# Designing a minibinder for a beta helix protein

A single tryptophan sits among tyrosines and acidic side chains at this site on a right-handed beta helix domain-containing protein from a Marinimicrobia bacterium. The partner is a 70-residue minibinder. All structures and binding effects here are model predictions, and experiments could disagree.

Target sequence: MRFILILLANICFTMSLQEAYNNASSFEEYDKYIILEPGQTYYGGLGIYEGDVFIDCKGSIIDLQNQNGIWIYADEDYLASLDIQYCNIINGAYYGISYSGISSGSVTNCNFYNNDIGIKPFDYSQVDIENCNFIDNLSYGLGIIGEYASVTINYSNSWGSENGDYWENCPG

Starting binder: MKVEFRKVGKKYEIFVVDEDGGETLVAVVDEEDREKVEKLAEELAASGRLTPQEAYEVAAFRVFRAEEEQ

Predicted complex (target, then binder):
């Protein structure tokens, strides 16, 4: 297993997000195509720093255990992206999902609860957000850091955060 | 938060240790790669774009990939 040297810290159960990523195969345009099982909880975050990744949680929970969440980092040497859907992402110490560098992707039909920041796009990242709810995230539901990230958000709501952000097409 | 290198045989386990003493294993690298990984991780973290944990994880991966390509 080529990546085992990097990421074994969070393998407590067969239900880790990292293990699902490690075992995933390519499919269509994605280098890692991940389908999770409904009704399950997956533990721990995931770093994506090469390749195009797809995750459909099918309504399952990703419990970040007050640690790093799901983070996507790209630069000119290694491009990386994440398209993710139907996830319940909870308890991120710093963020639920973070996009940085020149990473890109979409976040669709996801709920973010009790993270510091639900989704944190910054640098030159490009993120499309649709049909997401942000509930009781400490600092922000959507927290865009700096002035260069390109973010669209539609049909999404945020409440219970200190400084929640709203985009033009969001209700409220 | 600090980064600790703990030698186990011919490898280093890289831990991030927080102020409360919590430990997270970030990567395991060959002992001869330590300096390359430290240098790259410091460069990746310098702008504040990655946390130390993220920077070391990316650095360990990229050093490994570069050696594989040789």
């Amino acid at each position: 297993m080529r990546f085992i040297l990097i990421l074994l810290a969070n393998i407590c159960f067969t239900m880790s997000l990292q293990e699902a990523y490690n075992n995933a195969s390519s499919f269509e345009e994605y280098d890692k195509y991940i389908i999770l099982e409904p009704g399950q909880t997956y533990y721990g975050g995931l770093g994506i720093y090469e390749g195009d990744v797809f995750i459909d949680c099918k309504g399952s929970i990703i419990d970040l255990q007050n640690q790093n969440g799901i983070w996507i980092y790209a630069d000119e040497d290694y491009l990386a992206s994440l398209d993710i859907q139907y996830c319940n992402i909870i308890n991120g110490a710093y963020y639920g999902i973070s996009y940085s560098g020149i990473s890109s992707g979409s976040v669709t039909n996801c709920n973010f609860y009790n993270n510091d920041i639900g989704i944190k796009p910054f640098d030159y990242s490009q993120v499309d957000i649709e049909n997401c709810n942000f509930i009781d995230n400490l600092s922000y539901g959507l927290g865009i850091i700096g002035e260069y990230a390109s973010v669209t958000i539609n049909y999404s709501n945020s409440w219970g955060s200190e400084n929640g952000d709203y985009w033009e097409n969001c209700p409220g | 938060m600090k980064v600790e290198f703990r030698k186990v045989g011919k490898k280093y386990e890289i831990f991030v240790v927080d102020e409360d003493g919590g430990e997270t294993l970030v990567a395991v690298v060959d002992e001869e790669d330590r300096e390359k990984v430290e240098k790259l991780a410091e460069e990746l973290a310098a702008s504040g774009r990655l946390t130390p944990q993220e920077a070391y994880e990316v650095a360990a991966f990229r050093v490994f990939r570069a050696e594989e390509e040789q």

The tryptophan is target W71, which lies in a strand, as does target Y73. The binder meets the site with L44 in helix 1, a loop containing R49 and L50, and one face of helix 2. Mutations always refer to the binder, and each mutant is compared with the template, the best design so far.

## Helix 2 and the target's aromatic residues

Problem: What happens when helix 2 receives E54L and V58A?

Solution: The mutant ranks far lower and has no reliable pose. In the template, E54 touches target W71 and hydrogen-bonds to target Y95, while V58 rests against target Y49 and W71. Leucine cannot make that bond and alanine offers less surface, but their effects cannot be separated.

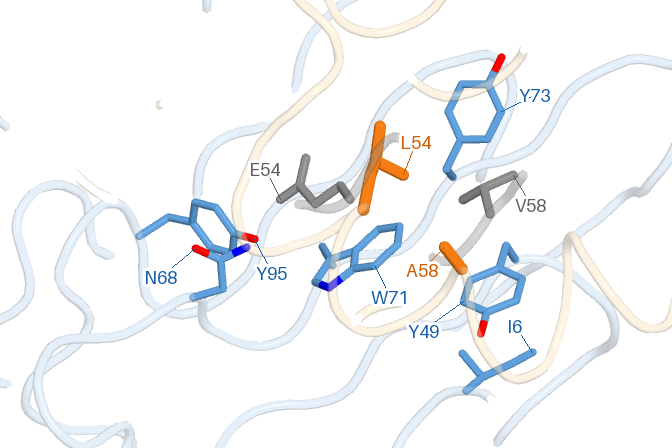
E54L and V58A, overlaid on the template's pose near target Y49, W71 and Y95, with old side chains gray, new ones orange and target residues blue. These views use one predicted model apiece and draw its polar contacts as dashes; a bond that most other predictions lack is treated as absent in the text.

Problem: How do M1Y, at the N terminus, and R62Y, in helix 2, affect binding?

Solution: They are predicted to diminish it, leaving the pose uncertain. M1 has no steady target contact, whereas R62 touches target Y78 and forms a salt bridge with target D75. Losing that positive charge is a plausible cause.

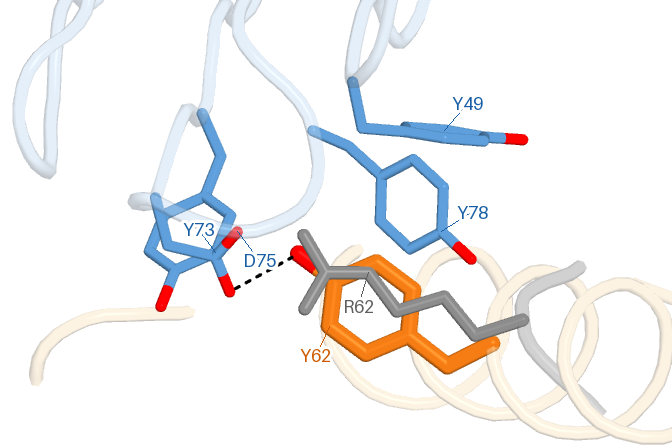
R62Y near target D75 and Y78.

Problem: What follows from E54V and E68Y, both in helix 2?

Solution: A much weaker binder is expected, with no dependable placement. Binder E68 makes no lasting contact, so suspicion falls on valine, which is short and cannot hydrogen-bond to target Y95.

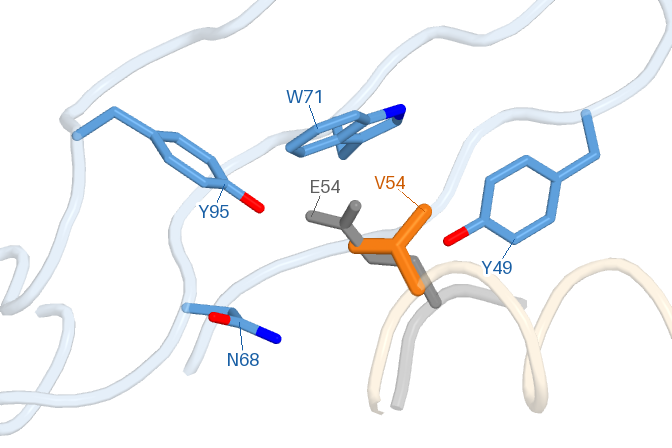
E54V near target W71 and Y95.

## The loop and the face of helix 2

Problem: How does the loop mutation R49E fare alongside F61H in helix 2?

Solution: This mutant ranks higher and becomes the template. Binder position 49 trades its salt bridge with target D123 for contacts with target F122 and I145. H61 stays against target Y49, loses target Y78 and hydrogen-bonds to target E50. Histidine may suit this spot because it offers both a ring and a polar group.

Elsewhere, E54 gains a hydrogen bond to target N68 and R62 one to the backbone of target Y49. V58 reaches target Y73, while L50 leaves target W71.

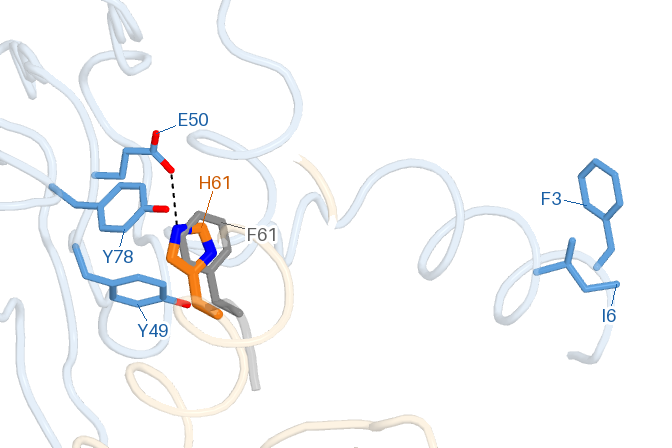
F61H near target Y49, E50 and Y78.

Problem: What do E54W, R62V and R65I do together in helix 2?

Solution: They are predicted to destabilize the complex severely, and no trustworthy pose emerges. They remove the glutamate that bonds to target N68 and Y95, plus the arginines paired with target D75 and E50. Nonpolar side chains probably serve those acids poorly.

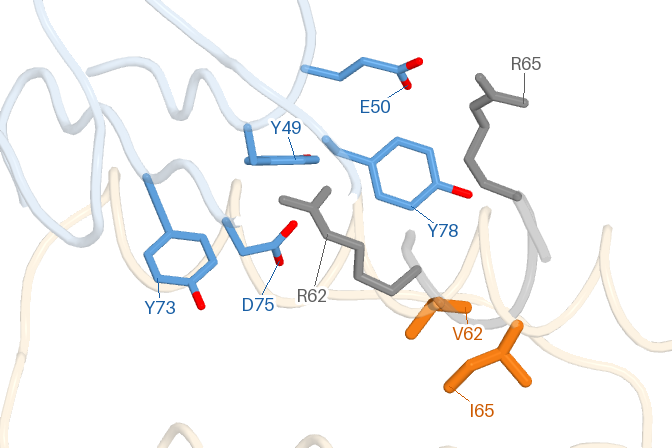
R62V and R65I, overlaid on the template's pose near target E50, D75 and Y78.

Problem: Where does a loop carrying E49S and L50G rank?

Solution: It ranks lower. The pose shifts, and S49 hydrogen-bonds to target D123 and, through its backbone, to target W71 and S100. However, the loop's contacts with target F122, I145 and Y73 disappear, and G50 only grazes target W71. The new bonds apparently cannot replace the lost packing.

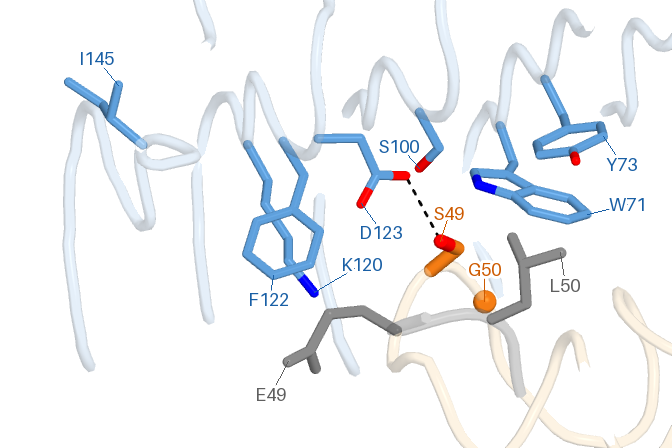
E49S and L50G near target W71, Y73, F122 and D123.

Problem: What is the effect of L50F in the loop with V58I in helix 2?

Solution: The pair is predicted to boost binding, and both mutations are kept. Where leucine touches only target Y73, F50 also reaches target S100 and F122, suggesting that its broad ring fills this surface better. I58 retains target Y49 and Y73 but gives up target W71. Nearby, the backbone of E49 bonds to target K120, and T51 settles against target N68 and Y94.

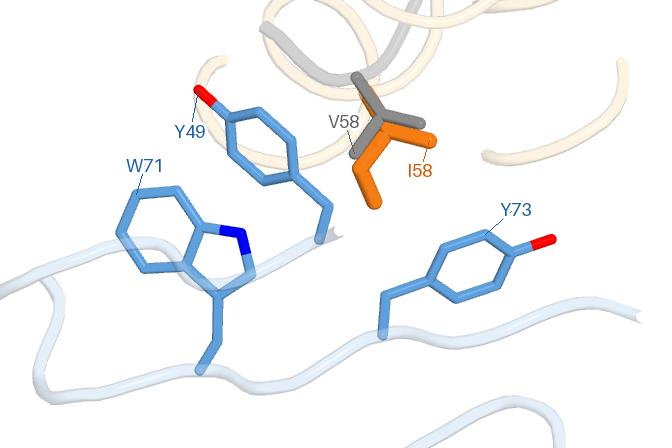
V58I near target Y49, W71 and Y73.

Problem: How does the loop mutation K10D combine with E54I and R62K in helix 2?

Solution: The mutant is expected to be a stronger binder, and all three enter the template. Position 10 stays away from the target. I54 lies against target N68 and W71 without the hydrogen bond to target Y95, so that bond is dispensable in this setting. K62 loses arginine's contacts with target Y49 and Y73 but forms salt bridges with both target D75 and D77. F50 also gains target W71. No single mutation can claim the credit.

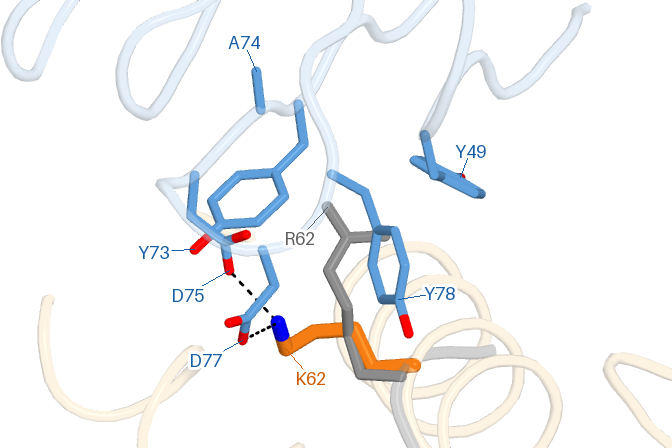
R62K near target D75, D77 and Y78.

## The flanks of the interface

Problem: What results from L44I in helix 1, E49A in the loop and R65I in helix 2?

Solution: The ranking falls sharply, and the binder cannot be placed with confidence. In the template, L44 touches target Y73, E49 pairs with target K120, and R65 pairs with target E50. Removing salt bridges at both ends of the interface may explain the drop.

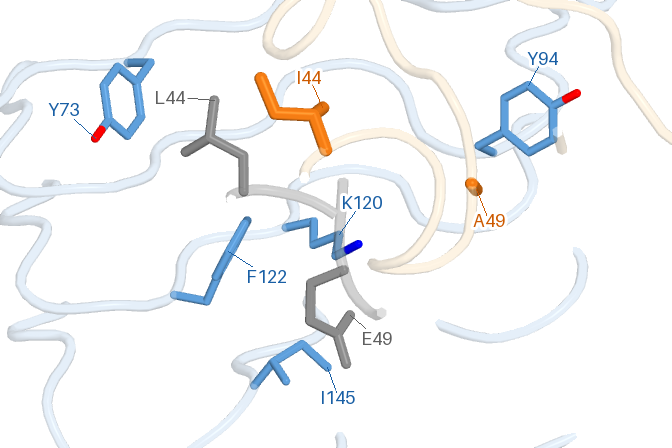
E49A and L44I, overlaid on the template's pose near target Y73, K120 and F122.

Problem: How do V3I in strand 1 and K62R in helix 2 compare with the template?

Solution: They are predicted to diminish binding. Position 3 remains outside the interface. Arginine keeps the salt bridge to target D75 and bonds to the backbone of target Y49, but misses target D77. E49 also loses its backbone bond to target K120. Equal charge evidently does not guarantee equal partners.

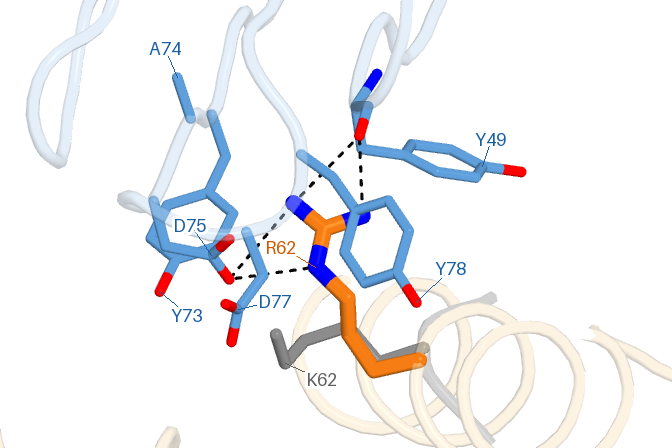
K62R near target Y49, D75 and D77.

Problem: And if K62R comes with its neighbor V63L?

Solution: This mutant ranks much lower. Arginine again misses target D77, while F50 loses target W71 and I58 loses target Y49. Position 63 has no steady contact before or after, so any effect it has is probably indirect.

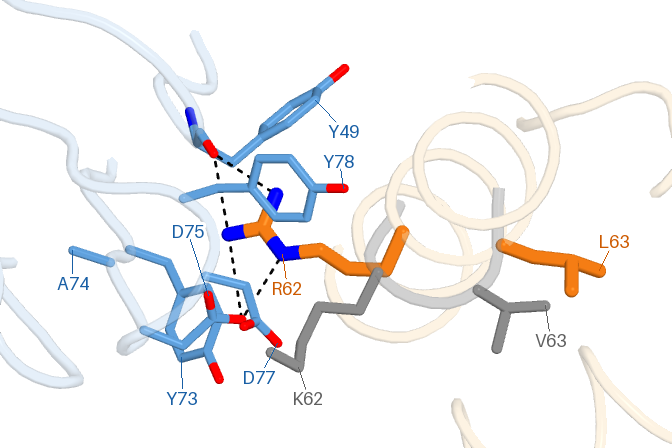
K62R and V63L near target D75, D77 and Y78.

Problem: What do Q53L and I54V do at the start of helix 2?

Solution: Strong destabilization of the complex is predicted. Q53 hydrogen-bonds to target N68, which leucine merely brushes. V54 keeps target W71 but no longer reaches N68. Both mutations thus loosen the hold on one asparagine, a likely contributor.

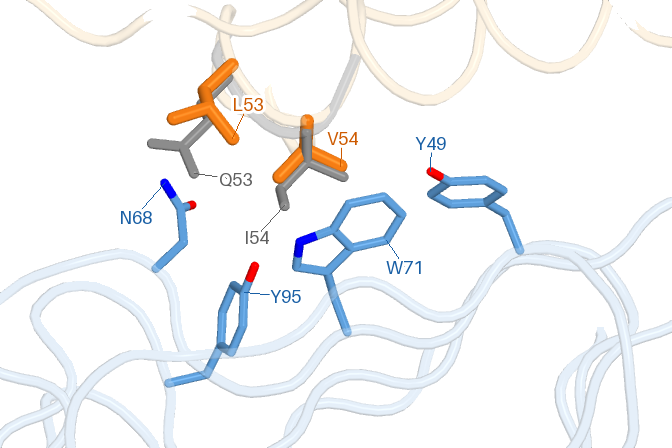
Q53L and I54V near target N68 and W71.

Problem: How does A45F in helix 1 fare with F64R and E69R in helix 2?

Solution: The mutant is expected to be a far weaker binder. Positions 45 and 64 make no regular target contact in either design. R69 still touches target Y78, but hydrogen-bonds to the backbone of target D77 instead of to Y78. These small contact changes do not explain so large a drop.

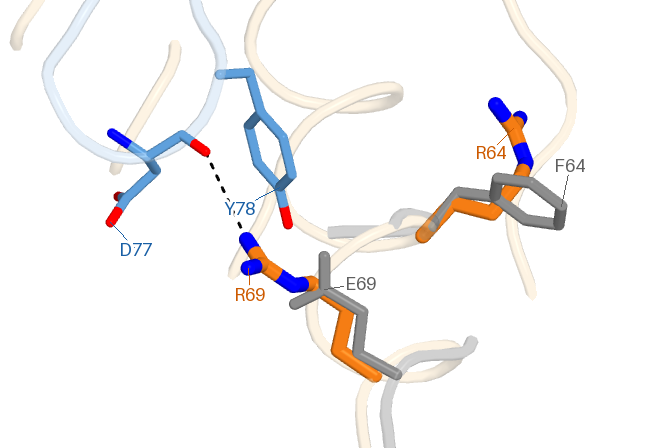
E69R and F64R near target D77 and Y78.

## The loop between the helices

Problem: What comes of E49W in the loop with I58L in helix 2?

Solution: Predicted binding is greatly diminished. Tryptophan keeps target F122 and I145 but loses both the salt bridge and the backbone bond to target K120. L58 touches the same tyrosines as isoleucine, while F50 slips off target W71 and S100. Bulk seems a poor substitute for the charge pair.

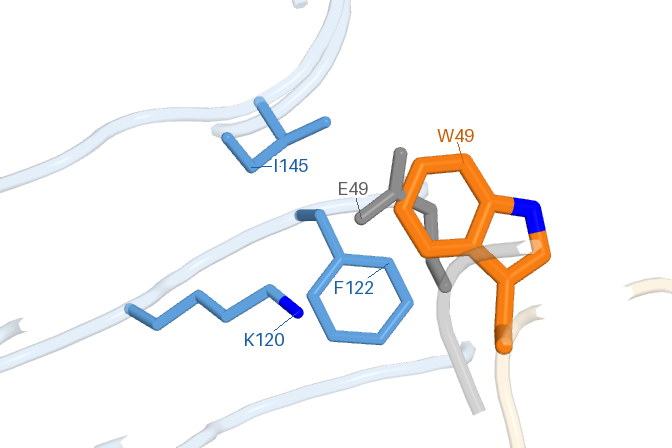
E49W near target K120, F122 and I145.

Problem: How does the loop respond to E49Y and T51I?

Solution: The mutant ranks far below the template. The new tyrosine also keeps target F122 and I145 while losing target K120. Isoleucine lacks threonine's hydroxyl, and position 51 loses its hydrogen bond to target N68 and its contact with target Y94. Either change could matter.

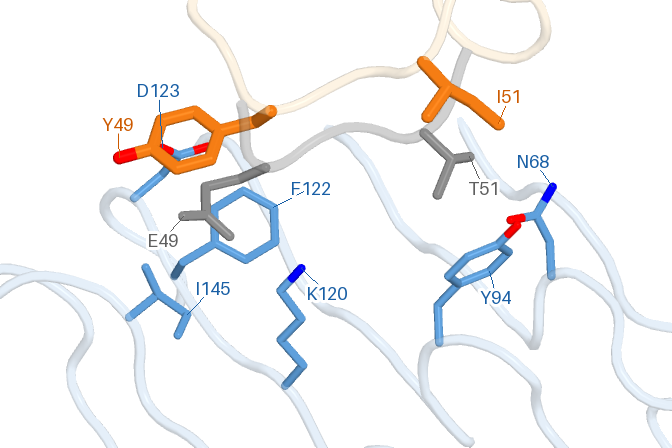
E49Y and T51I near target N68, Y94 and K120.

Problem: What happens with F50N in the loop and I58F in helix 2?

Solution: They are predicted to destabilize the complex markedly, leaving no credible pose. Small, polar asparagine probably cannot replace F50 against target W71, Y73, S100 and F122. Phenylalanine may also crowd the space beside target Y49 and Y73.

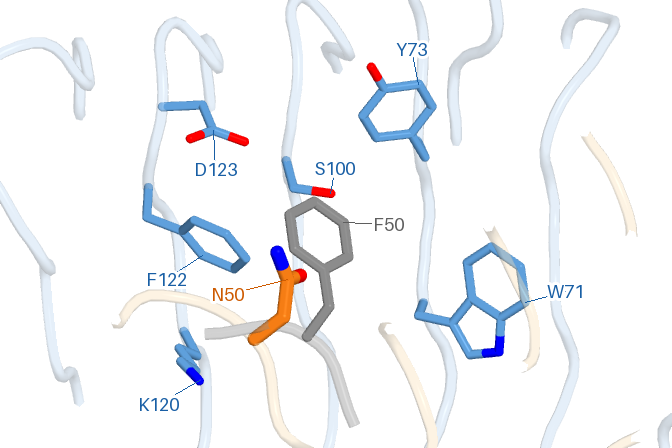
F50N near target W71, Y73, S100 and F122.

## What this target wants

The best design carries K10D, R49E, L50F, E54I, V58I, F61H and R62K. It ranks far higher than the start, with a confidently predicted interface.

Final binder: MKVEFRKVGDKYEIFVVDEDGGETLVAVVDEEDREKVEKLAEELAASGEFTPQIAYEIAAHKVFRAEEEQ

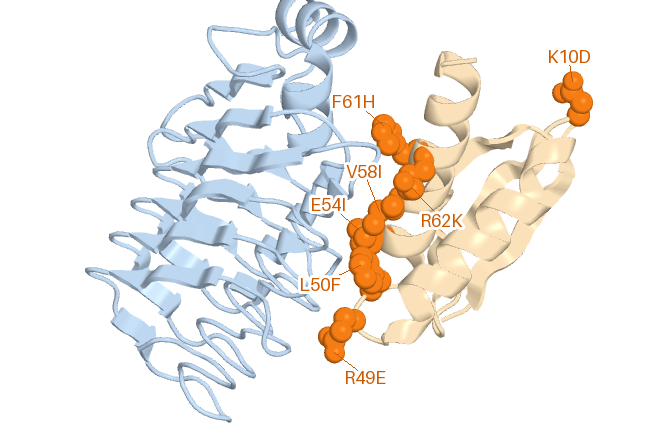
The final complex, with the target pale blue, the binder pale orange and side chains that differ from the start as orange spheres.

Because mutations come in groups, individual preferences are inferences. The predictions favor a hydrophobic center, with binder F50, I54, I58 and L44 covering target W71, Y73 and their neighbors. Around it they favor polar partners: binder T51 and Q53 for target N68, E57 for target Y49, H61 for target E50, and E69 for target Y78. Charges complete the fit, with binder E49 facing target K120, K62 facing target D75 and D77, and R65 facing target E50.

The predictions argue against uncharged side chains at binder positions 49, 62 and 65, small ones at 50, and nonpolar ones at 51 and 53. Even similar side chains deserve caution, since the favored design has lysine rather than arginine at 62, and isoleucine rather than valine or leucine at 54 and 58.